# Minibinder design review: an ester cyclase from Aliamphritea

The target is an ester cyclase from Aliamphritea.

Target sequence: MFLTKQFNKSATLLTTTAAAMILSTNALALSVEEGGAIVKPFYDFLSNPTDTRQADKARQSFHSDWQSFYDNSGSKNLDQTIETLSGIGQLIPDLNWEIKDIKIAGDTVIVRGEATGTPAGDFFGVAHSGNSFKIMSIDMHTVEDGKVKTSYHIEDWATAMRQLSQAK

Starting binder: MTPSQRLALSILRWILNPDPKGEPEVTVYPSDDPDSDIYEIRWRDPDGRLQVARLELPKRRDR

This is the structural model for those sequences.
Amino acid sequence: MFLTKQFNKSATLLTTTAAAMILSTNALALSVEEGGAIVKPFYDFLSNPTDTRQADKARQSFHSDWQSFYDNSGSKNLDQTIETLSGIGQLIPDLNWEIKDIKIAGDTVIVRGEATGTPAGDFFGVAHSGNSFKIMSIDMHTVEDGKVKTSYHIEDWATAMRQLSQAK
Amino acid sequence: MTPSQRLALSILRWILNPDPKGEPEVTVYPSDDPDSDIYEIRWRDPDGRLQVARLELPKRRDR
Repeated sequence: MFLTKQFNKSATLLTTTAAAMILSTNALALSVEEGGAIVKPFYDFLSNPTDTRQADKARQSFHSDWQSFYDNSGSKNLDQTIETLSGIGQLIPDLNWEIKDIKIAGDTVIVRGEATGTPAGDFFGVAHSGNSFKIMSIDMHTVEDGKVKTSYHIEDWATAMRQLSQAK
Repeated sequence: MTPSQRLALSILRWILNPDPKGEPEVTVYPSDDPDSDIYEIRWRDPDGRLQVARLELPKRRDR
């Protein structure tokens, strides 16, 4: 024998507005010190690009599927980049790449660099003359899990070619 | 294309980053330095003009 029970069906499920703090809550941007430490081995390698120990040290800064973009659409992988820089280091045995400044934008390390060098032979139609170049570079390295996942880079090689072509 | 020719193209892309209408062609010549080769790279720019770049690379050795 049961008593009939009427349940309130009023769906008081109400609504709770959850906190929406997804934007910047516990996610910390890289510091300049952290970003600098991650990327520095690459610039050490850029200054010694035929040194296999420096190459091995630089590889540790990058994800295995790293992409290095030389323009907005074209890229090299890590092996291609190391090989290309080794070739550039043979063309320019005294290549040096100094970090001039580091800025951080979230997970992106932005490096303003200065590259100097004296090509040892014919360099893109400029005959060997003993002239040196000194140019600016800009690199953007996006970090994931403490390693660089993608990079975009540009160097003022047009100015370098002008400097190398000067008489005397 | 040989690995050394691909290397020459990769260096060309890094330094000049040309905008070729087709694939660049690479020809290898002996250098006056017997330990080096000259890599001559030809391509056409978007205006259809023939462009030529040359670079001298040491012959491969261990690194």

All structures and outcomes here are computed, with each effect judged by comparing predicted interfaces rather than by measurement.

## The binder's helix and third strand

The first candidate pairs Arg13Leu with Ile15Lys and comes out far behind the starting design in the prediction. In that initial baseline, helix residue Arg13 rests against target Tyr70, and Ile15 against target Phe123, Phe124 and Trp157. The candidate has no reliable bound structure. A charge among three aromatic rings is a plausible cause, though the edits are not tested separately.

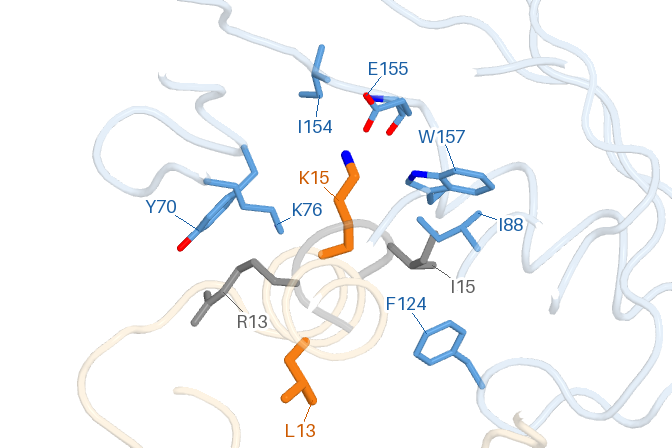
Ile15Lys and Arg13Leu are overlaid on the baseline pose near target Tyr70, Phe124 and Trp157, with old side chains gray, new ones orange and target residues blue. These views use one predicted model apiece and draw its polar contacts as dashes; only those that persist from model to model count as bonds in the text.

Ser10Asn with Leu55Arg is predicted to bind much more weakly. The helix's Ser10 hydrogen-bonds to target Thr84, while Leu55, on the third strand, lies against target Phe124. The model cannot place this candidate with confidence; arginine may be a poor substitute for a hydrophobic partner of that ring.

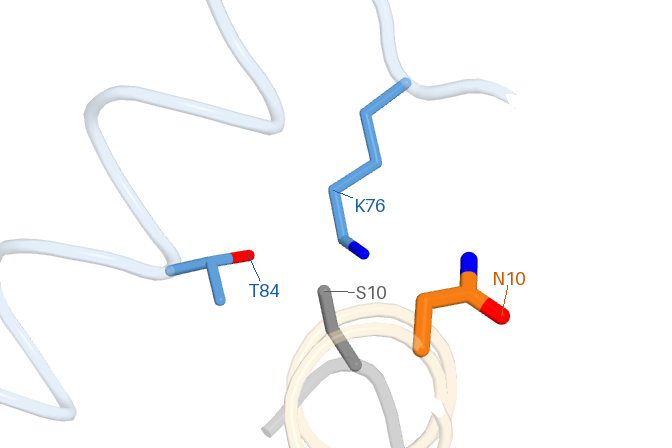
Ser10Asn is overlaid on the baseline pose beside target Lys76 and Thr84.

Ile11Met, tried alone, comes out ahead in the prediction and enters the baseline. Methionine keeps the same target neighbours in the middle of the helix: Gly87, Ile88, Leu91 and Phe124. Binder Ile15 also gains a contact with target Ile88, suggesting that a flexible, unbranched side chain lets the hydrophobic surfaces settle together.

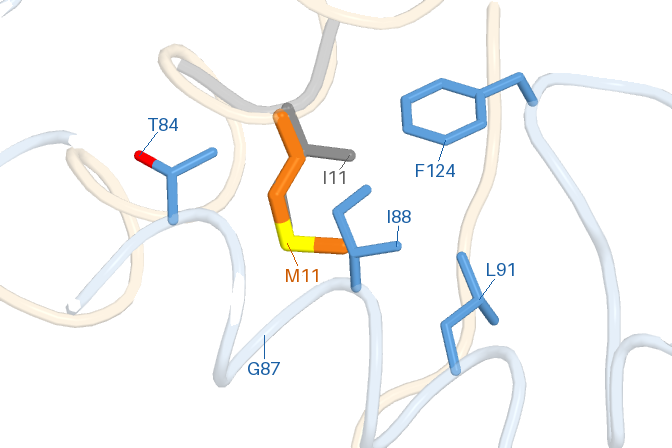
Ile11Met is shown among target Gly87, Ile88, Leu91 and Phe124.

Combining Leu7Tyr, Glu56Arg and Leu57Phe is expected to hurt badly. In the baseline, the helix's Leu7 meets target Glu83 and Gly87, Glu56 forms a backbone hydrogen bond with target Asp122, and Leu57 only grazes target Gly87, Gln90 and Leu91. Two new rings could crowd the area around Gly87, but no dependable complex emerges to confirm this.

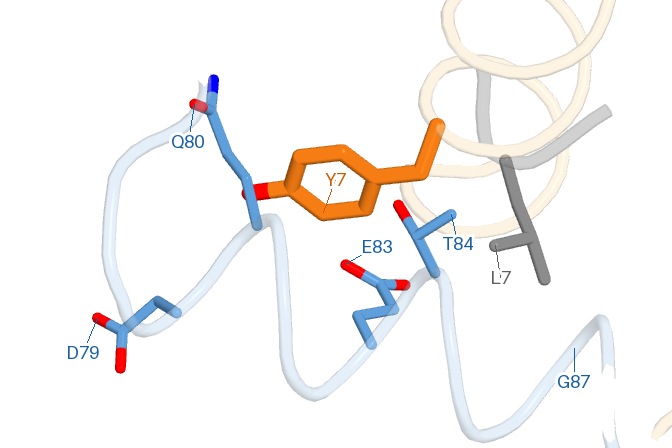
Leu7Tyr is overlaid on the baseline pose near target Glu83, Thr84 and Gly87.

With Met11Gln, Leu12Phe and Leu57Met, predicted binding is far weaker. The polar Gln11 loses target Leu91, and Phe12 hardly reaches target Phe124. Binder Ser10 and Ala53 also lose their packing against target Thr84 and Phe124, respectively. Met57 and Leu55 both pick up Leu91, but that apparently cannot offset the looser fit elsewhere.

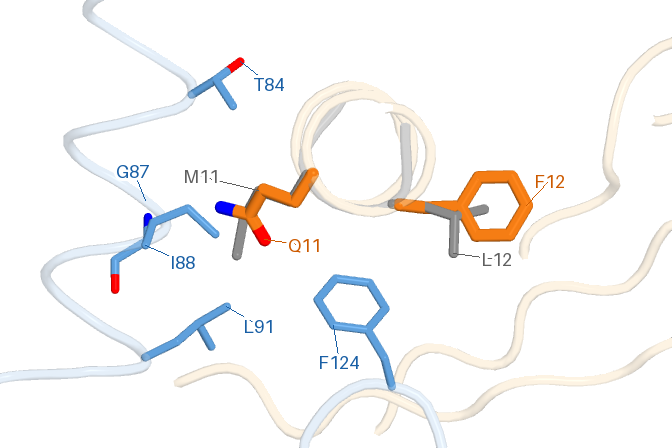
Met11Gln and Leu12Phe are shown with target Ile88, Leu91 and Phe124.

Leu12Phe on its own is predicted to be damaging, though less so than the triple edit. The new ring still contacts target Phe124, yet binder Ala53 loses that residue and binder Asn17 slips off target Tyr70. The extra bulk probably displaces neighbouring contacts.

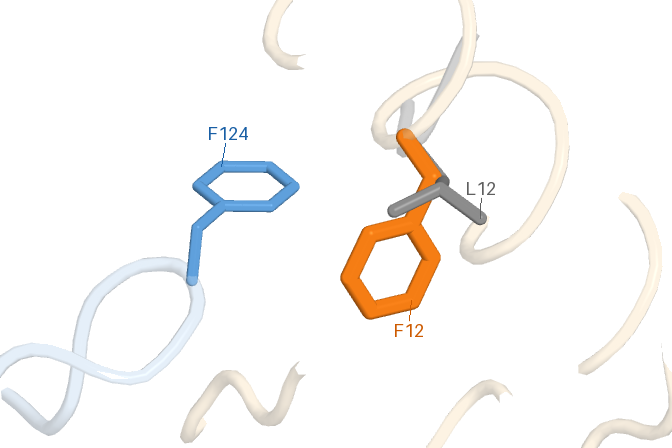
Leu12Phe is shown next to target Phe124.

## Along the helix and into its adjoining loop

The candidate carrying Ser10Val, Ile15Gln and Asn17Met falls far behind in the prediction. Its edits remove the hydroxyl that bonds to target Thr84, put a polar group against target Ile88 and the aromatic cluster, and replace the loop amide that bonds to target Asp71. Any of these could explain why no convincing binding mode is found.

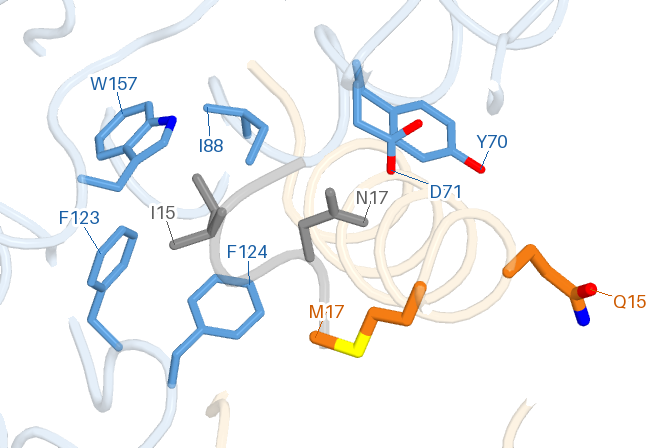
Ile15Gln and Asn17Met are overlaid on the baseline pose near target Tyr70, Asp71, Phe124 and Trp157.

Leu16Glu plus Asn17Leu is also predicted to bind far more weakly. Binder Leu16 ordinarily touches target Phe124, and Asn17 engages target Tyr70 and Asp71. The new placement is uncertain, but the chemistry looks reversed, with a charge facing the ring and a hydrocarbon facing the acid.

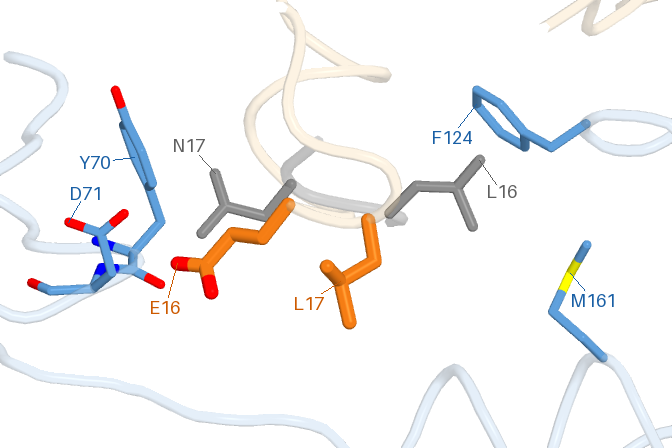
Asn17Leu and Leu16Glu are overlaid on the baseline pose near target Tyr70, Asp71 and Phe124.

Asn17Asp, Ala53Ile and Glu56Ala together are expected to hurt severely, leaving no trustworthy complex. Asp17 might repel target Asp71, and isoleucine might be too large where the strand's Ala53 meets target Phe124. The bond from binder position 56 to target Asp122 uses the backbone, so alanine could in principle keep it.

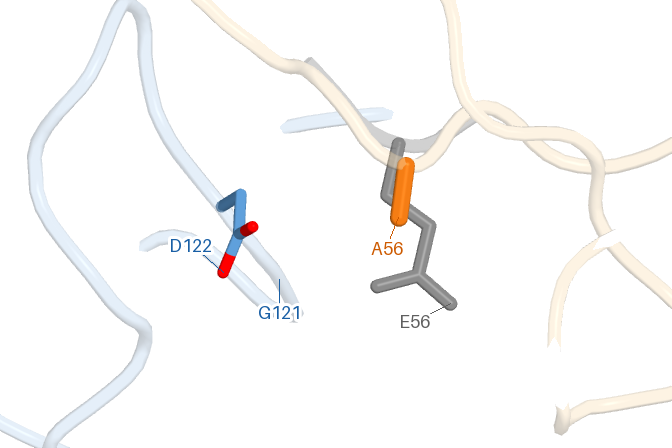
Glu56Ala is overlaid on the baseline pose beside target Gly121 and Asp122.

Ser10Gln with Leu55Ile is predicted to be tolerated, finishing about level with the baseline, and is not carried forward. Gln10 keeps the hydrogen bond to target Thr84, although it no longer packs there, and Ile55 stays against target Phe124. Retaining each position's polar or hydrophobic character probably explains the small difference.

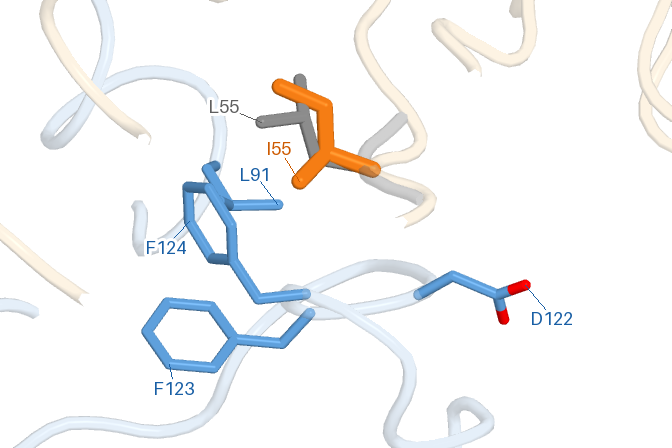
Leu55Ile is shown with target Leu91, Phe123 and Phe124.

Predicted binding is much weaker for Leu12Ile, Ala53Phe and Glu56Tyr. Binder positions 12 and 53 both abut target Phe124, while 56 pairs with the backbone of target Asp122. Added branching and rings may obstruct this close approach, though the modelled complex is too uncertain to single out an edit.

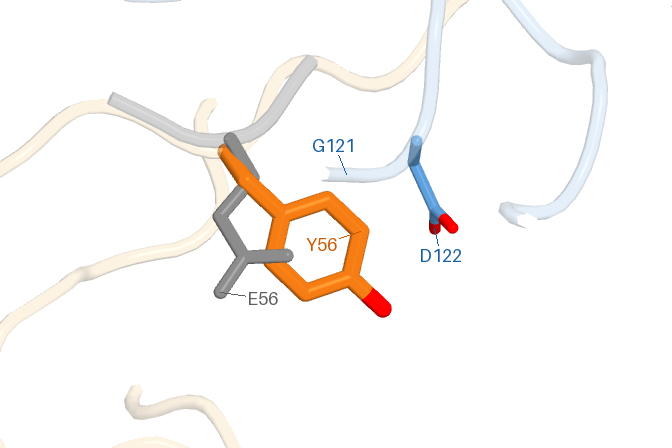
Glu56Tyr is overlaid on the baseline pose beside target Gly121 and Asp122.

The single edit Leu7Asn comes out far behind in the prediction. Leucine covers target Glu83 and Gly87 near the start of the binder's helix, and with asparagine the binder has no reliable placement. Glycine leaves the target's helix surface exposed, and a shorter, polar side chain probably covers it poorly.

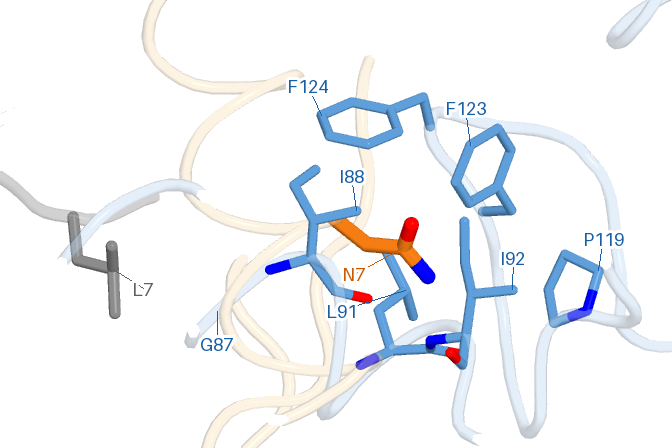
Leu7Asn is overlaid on the baseline pose, with target Gly87, Ile88, Leu91 and Phe124 among the residues drawn.

## The strands, the aromatic pocket and the polar rim

Leu16Met with Leu57Arg is predicted to bind more tightly, and both edits join the baseline. Met16 retains target Phe124. Where Leu57 made only glancing contact, arginine hydrogen-bonds to target Gln90 and lies along target Leu91, a natural use of its polar tip and hydrocarbon stem. Binder Leu55 gains Leu91 and Glu56 gains a hydrogen bond to the backbone of target Asp122, while Leu7 loses target Gly87. The new contacts point toward position 57, but its effect is not isolated.

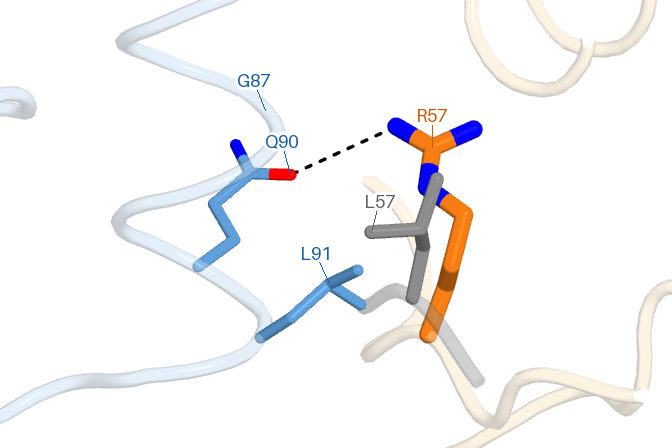
Leu57Arg is shown with target Gly87, Gln90 and Leu91.

Trp43Tyr with Lys59Arg is predicted to be highly damaging. Neither binder Trp43, on the second strand, nor Lys59, in a loop, steadily touches the target, and the candidate yields no dependable complex. Contacts do not explain this result; an effect on the binder's own fold is possible.

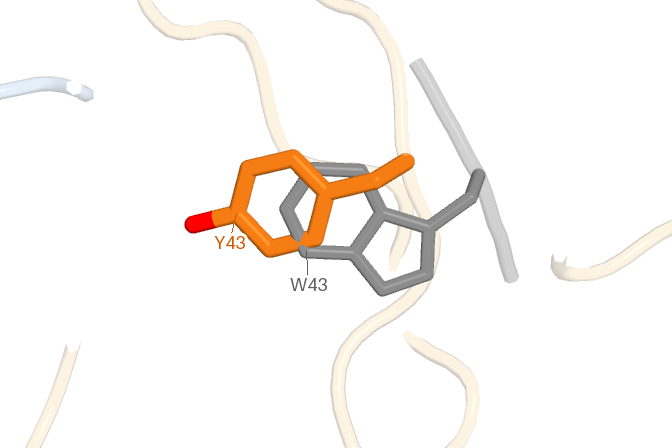
Trp43Tyr is overlaid on the baseline pose, with no target residue near enough to draw.

Gln5Lys, Trp14Tyr and Tyr29Arg are predicted to be advantageous as a set, and all are kept. Only binder position 14 consistently contacts the target. Tyrosine occupies the same pocket as tryptophan, formed by target Leu85, Ile88, His153, Glu155 and Trp157, but loses the hydrogen bond to Glu155. The smaller ring may fit more comfortably, or the other edits may act indirectly; the contacts alone show no gain.

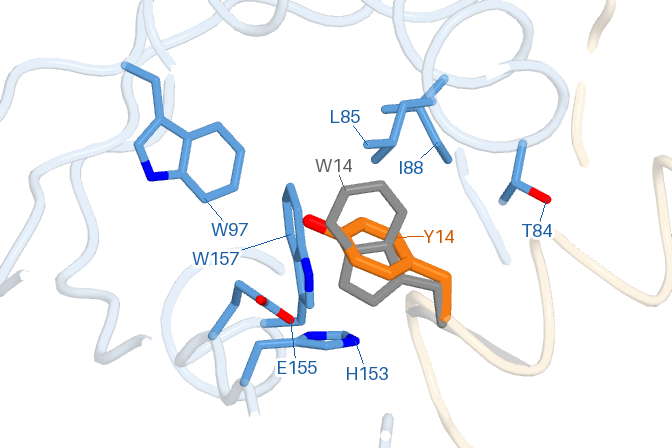
Trp14Tyr is shown among target Leu85, Ile88, His153, Glu155 and Trp157.

Arg13Gln with Arg57Lys is expected to help, and this candidate becomes the baseline. Gln13 stays against target Tyr70 and adds a hydrogen bond to target Lys76, which plausibly prefers a neutral amide to another positive charge. Lys57 preserves the bond to target Gln90 and the packing on Leu91. Binder Tyr14 also gains target Thr84.

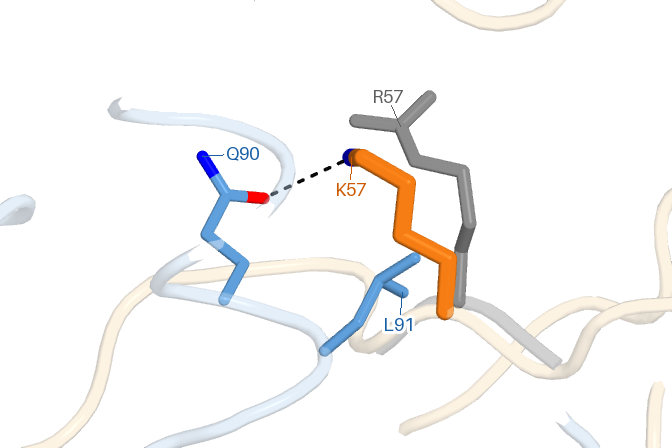
Arg57Lys is shown beside target Gln90 and Leu91.

Gln13Ile with Arg61Asn makes predicted binding far weaker, and the model finds no convincing arrangement. Isoleucine cannot reproduce the hydrogen bond from Gln13 to target Lys76. Binder Arg61 lies in a loop without steady target contact, so position 13 is the likelier cause, although not a demonstrated one.

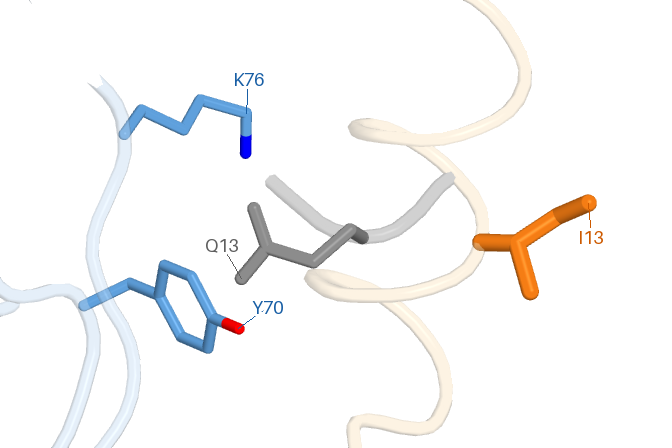
Gln13Ile is overlaid on the baseline pose near target Tyr70 and Lys76.

Glu56Arg with Pro58Met comes out behind in the prediction. Arg56 removes the close pairing of like charges with target Asp122 and keeps the backbone bond, but loses its packing on that residue. Met58 retains target Gln90, adds a backbone bond to it and reaches target Ala120. These apparent gains leave the outcome unexplained, though losing proline's rigidity could matter.

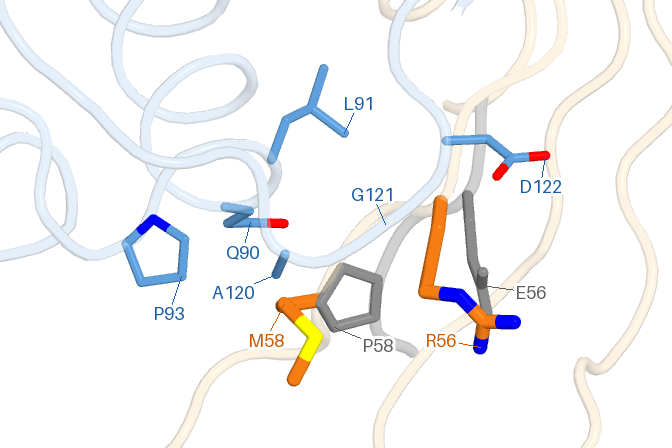
Glu56Arg and Pro58Met are shown with target Gln90, Ala120, Gly121 and Asp122.

## The interface as a whole

The best design overall carries Gln5Lys, Ile11Met, Arg13Gln, Trp14Tyr, Leu16Met, Tyr29Arg and Leu57Lys. It comes out far ahead of the start in the prediction, with a confidently modelled interface.

Final binder: MTPSKRLALSMLQYIMNPDPKGEPEVTVRPSDDPDSDIYEIRWRDPDGRLQVARLEKPKRRDR

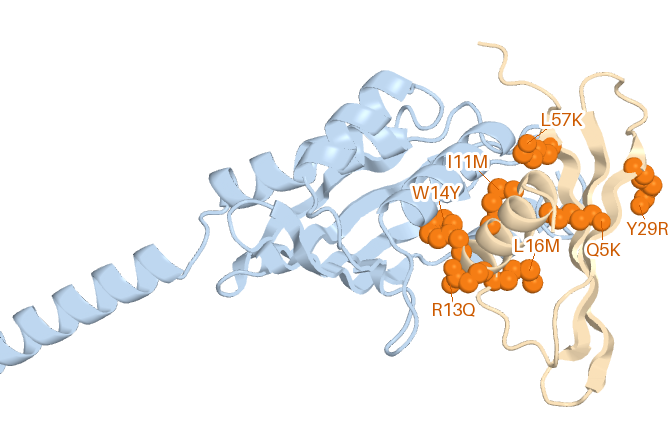
The final complex is shown with the target pale blue, the binder pale orange and the side chains that differ from the start as orange spheres.

The predictions favor a hydrophobic helix face against target Gly87, Ile88, Leu91, Phe124 and Trp157. That means leucine at binder positions 7 and 12, methionine at 11, isoleucine at 15, and an aromatic ring at 14, where tyrosine serves. On the third strand, a small Ala53 and an aliphatic residue at 55 flank target Phe124, while the backbones of binder Arg54 and Glu56 bond to the target loop spanning Asp122 to Gly125.

Around this core, they favor polar partners: serine or glutamine at binder position 10 for target Thr84, Gln13 for target Lys76, and Asn17 for target Asp71. Position 57 suits lysine or arginine, which can bond to target Gln90 while covering Leu91.

The clearest edits to avoid are Leu7Asn and Leu12Phe, each tested alone. Combined edits also argue, less directly, against polar residues at binder positions 11 and 15, charges at 16 and 55, bulk at 53, and replacing Asn17. Neither relieving the charge pairing at Glu56 nor making conservative edits away from the interface guarantees a favorable prediction.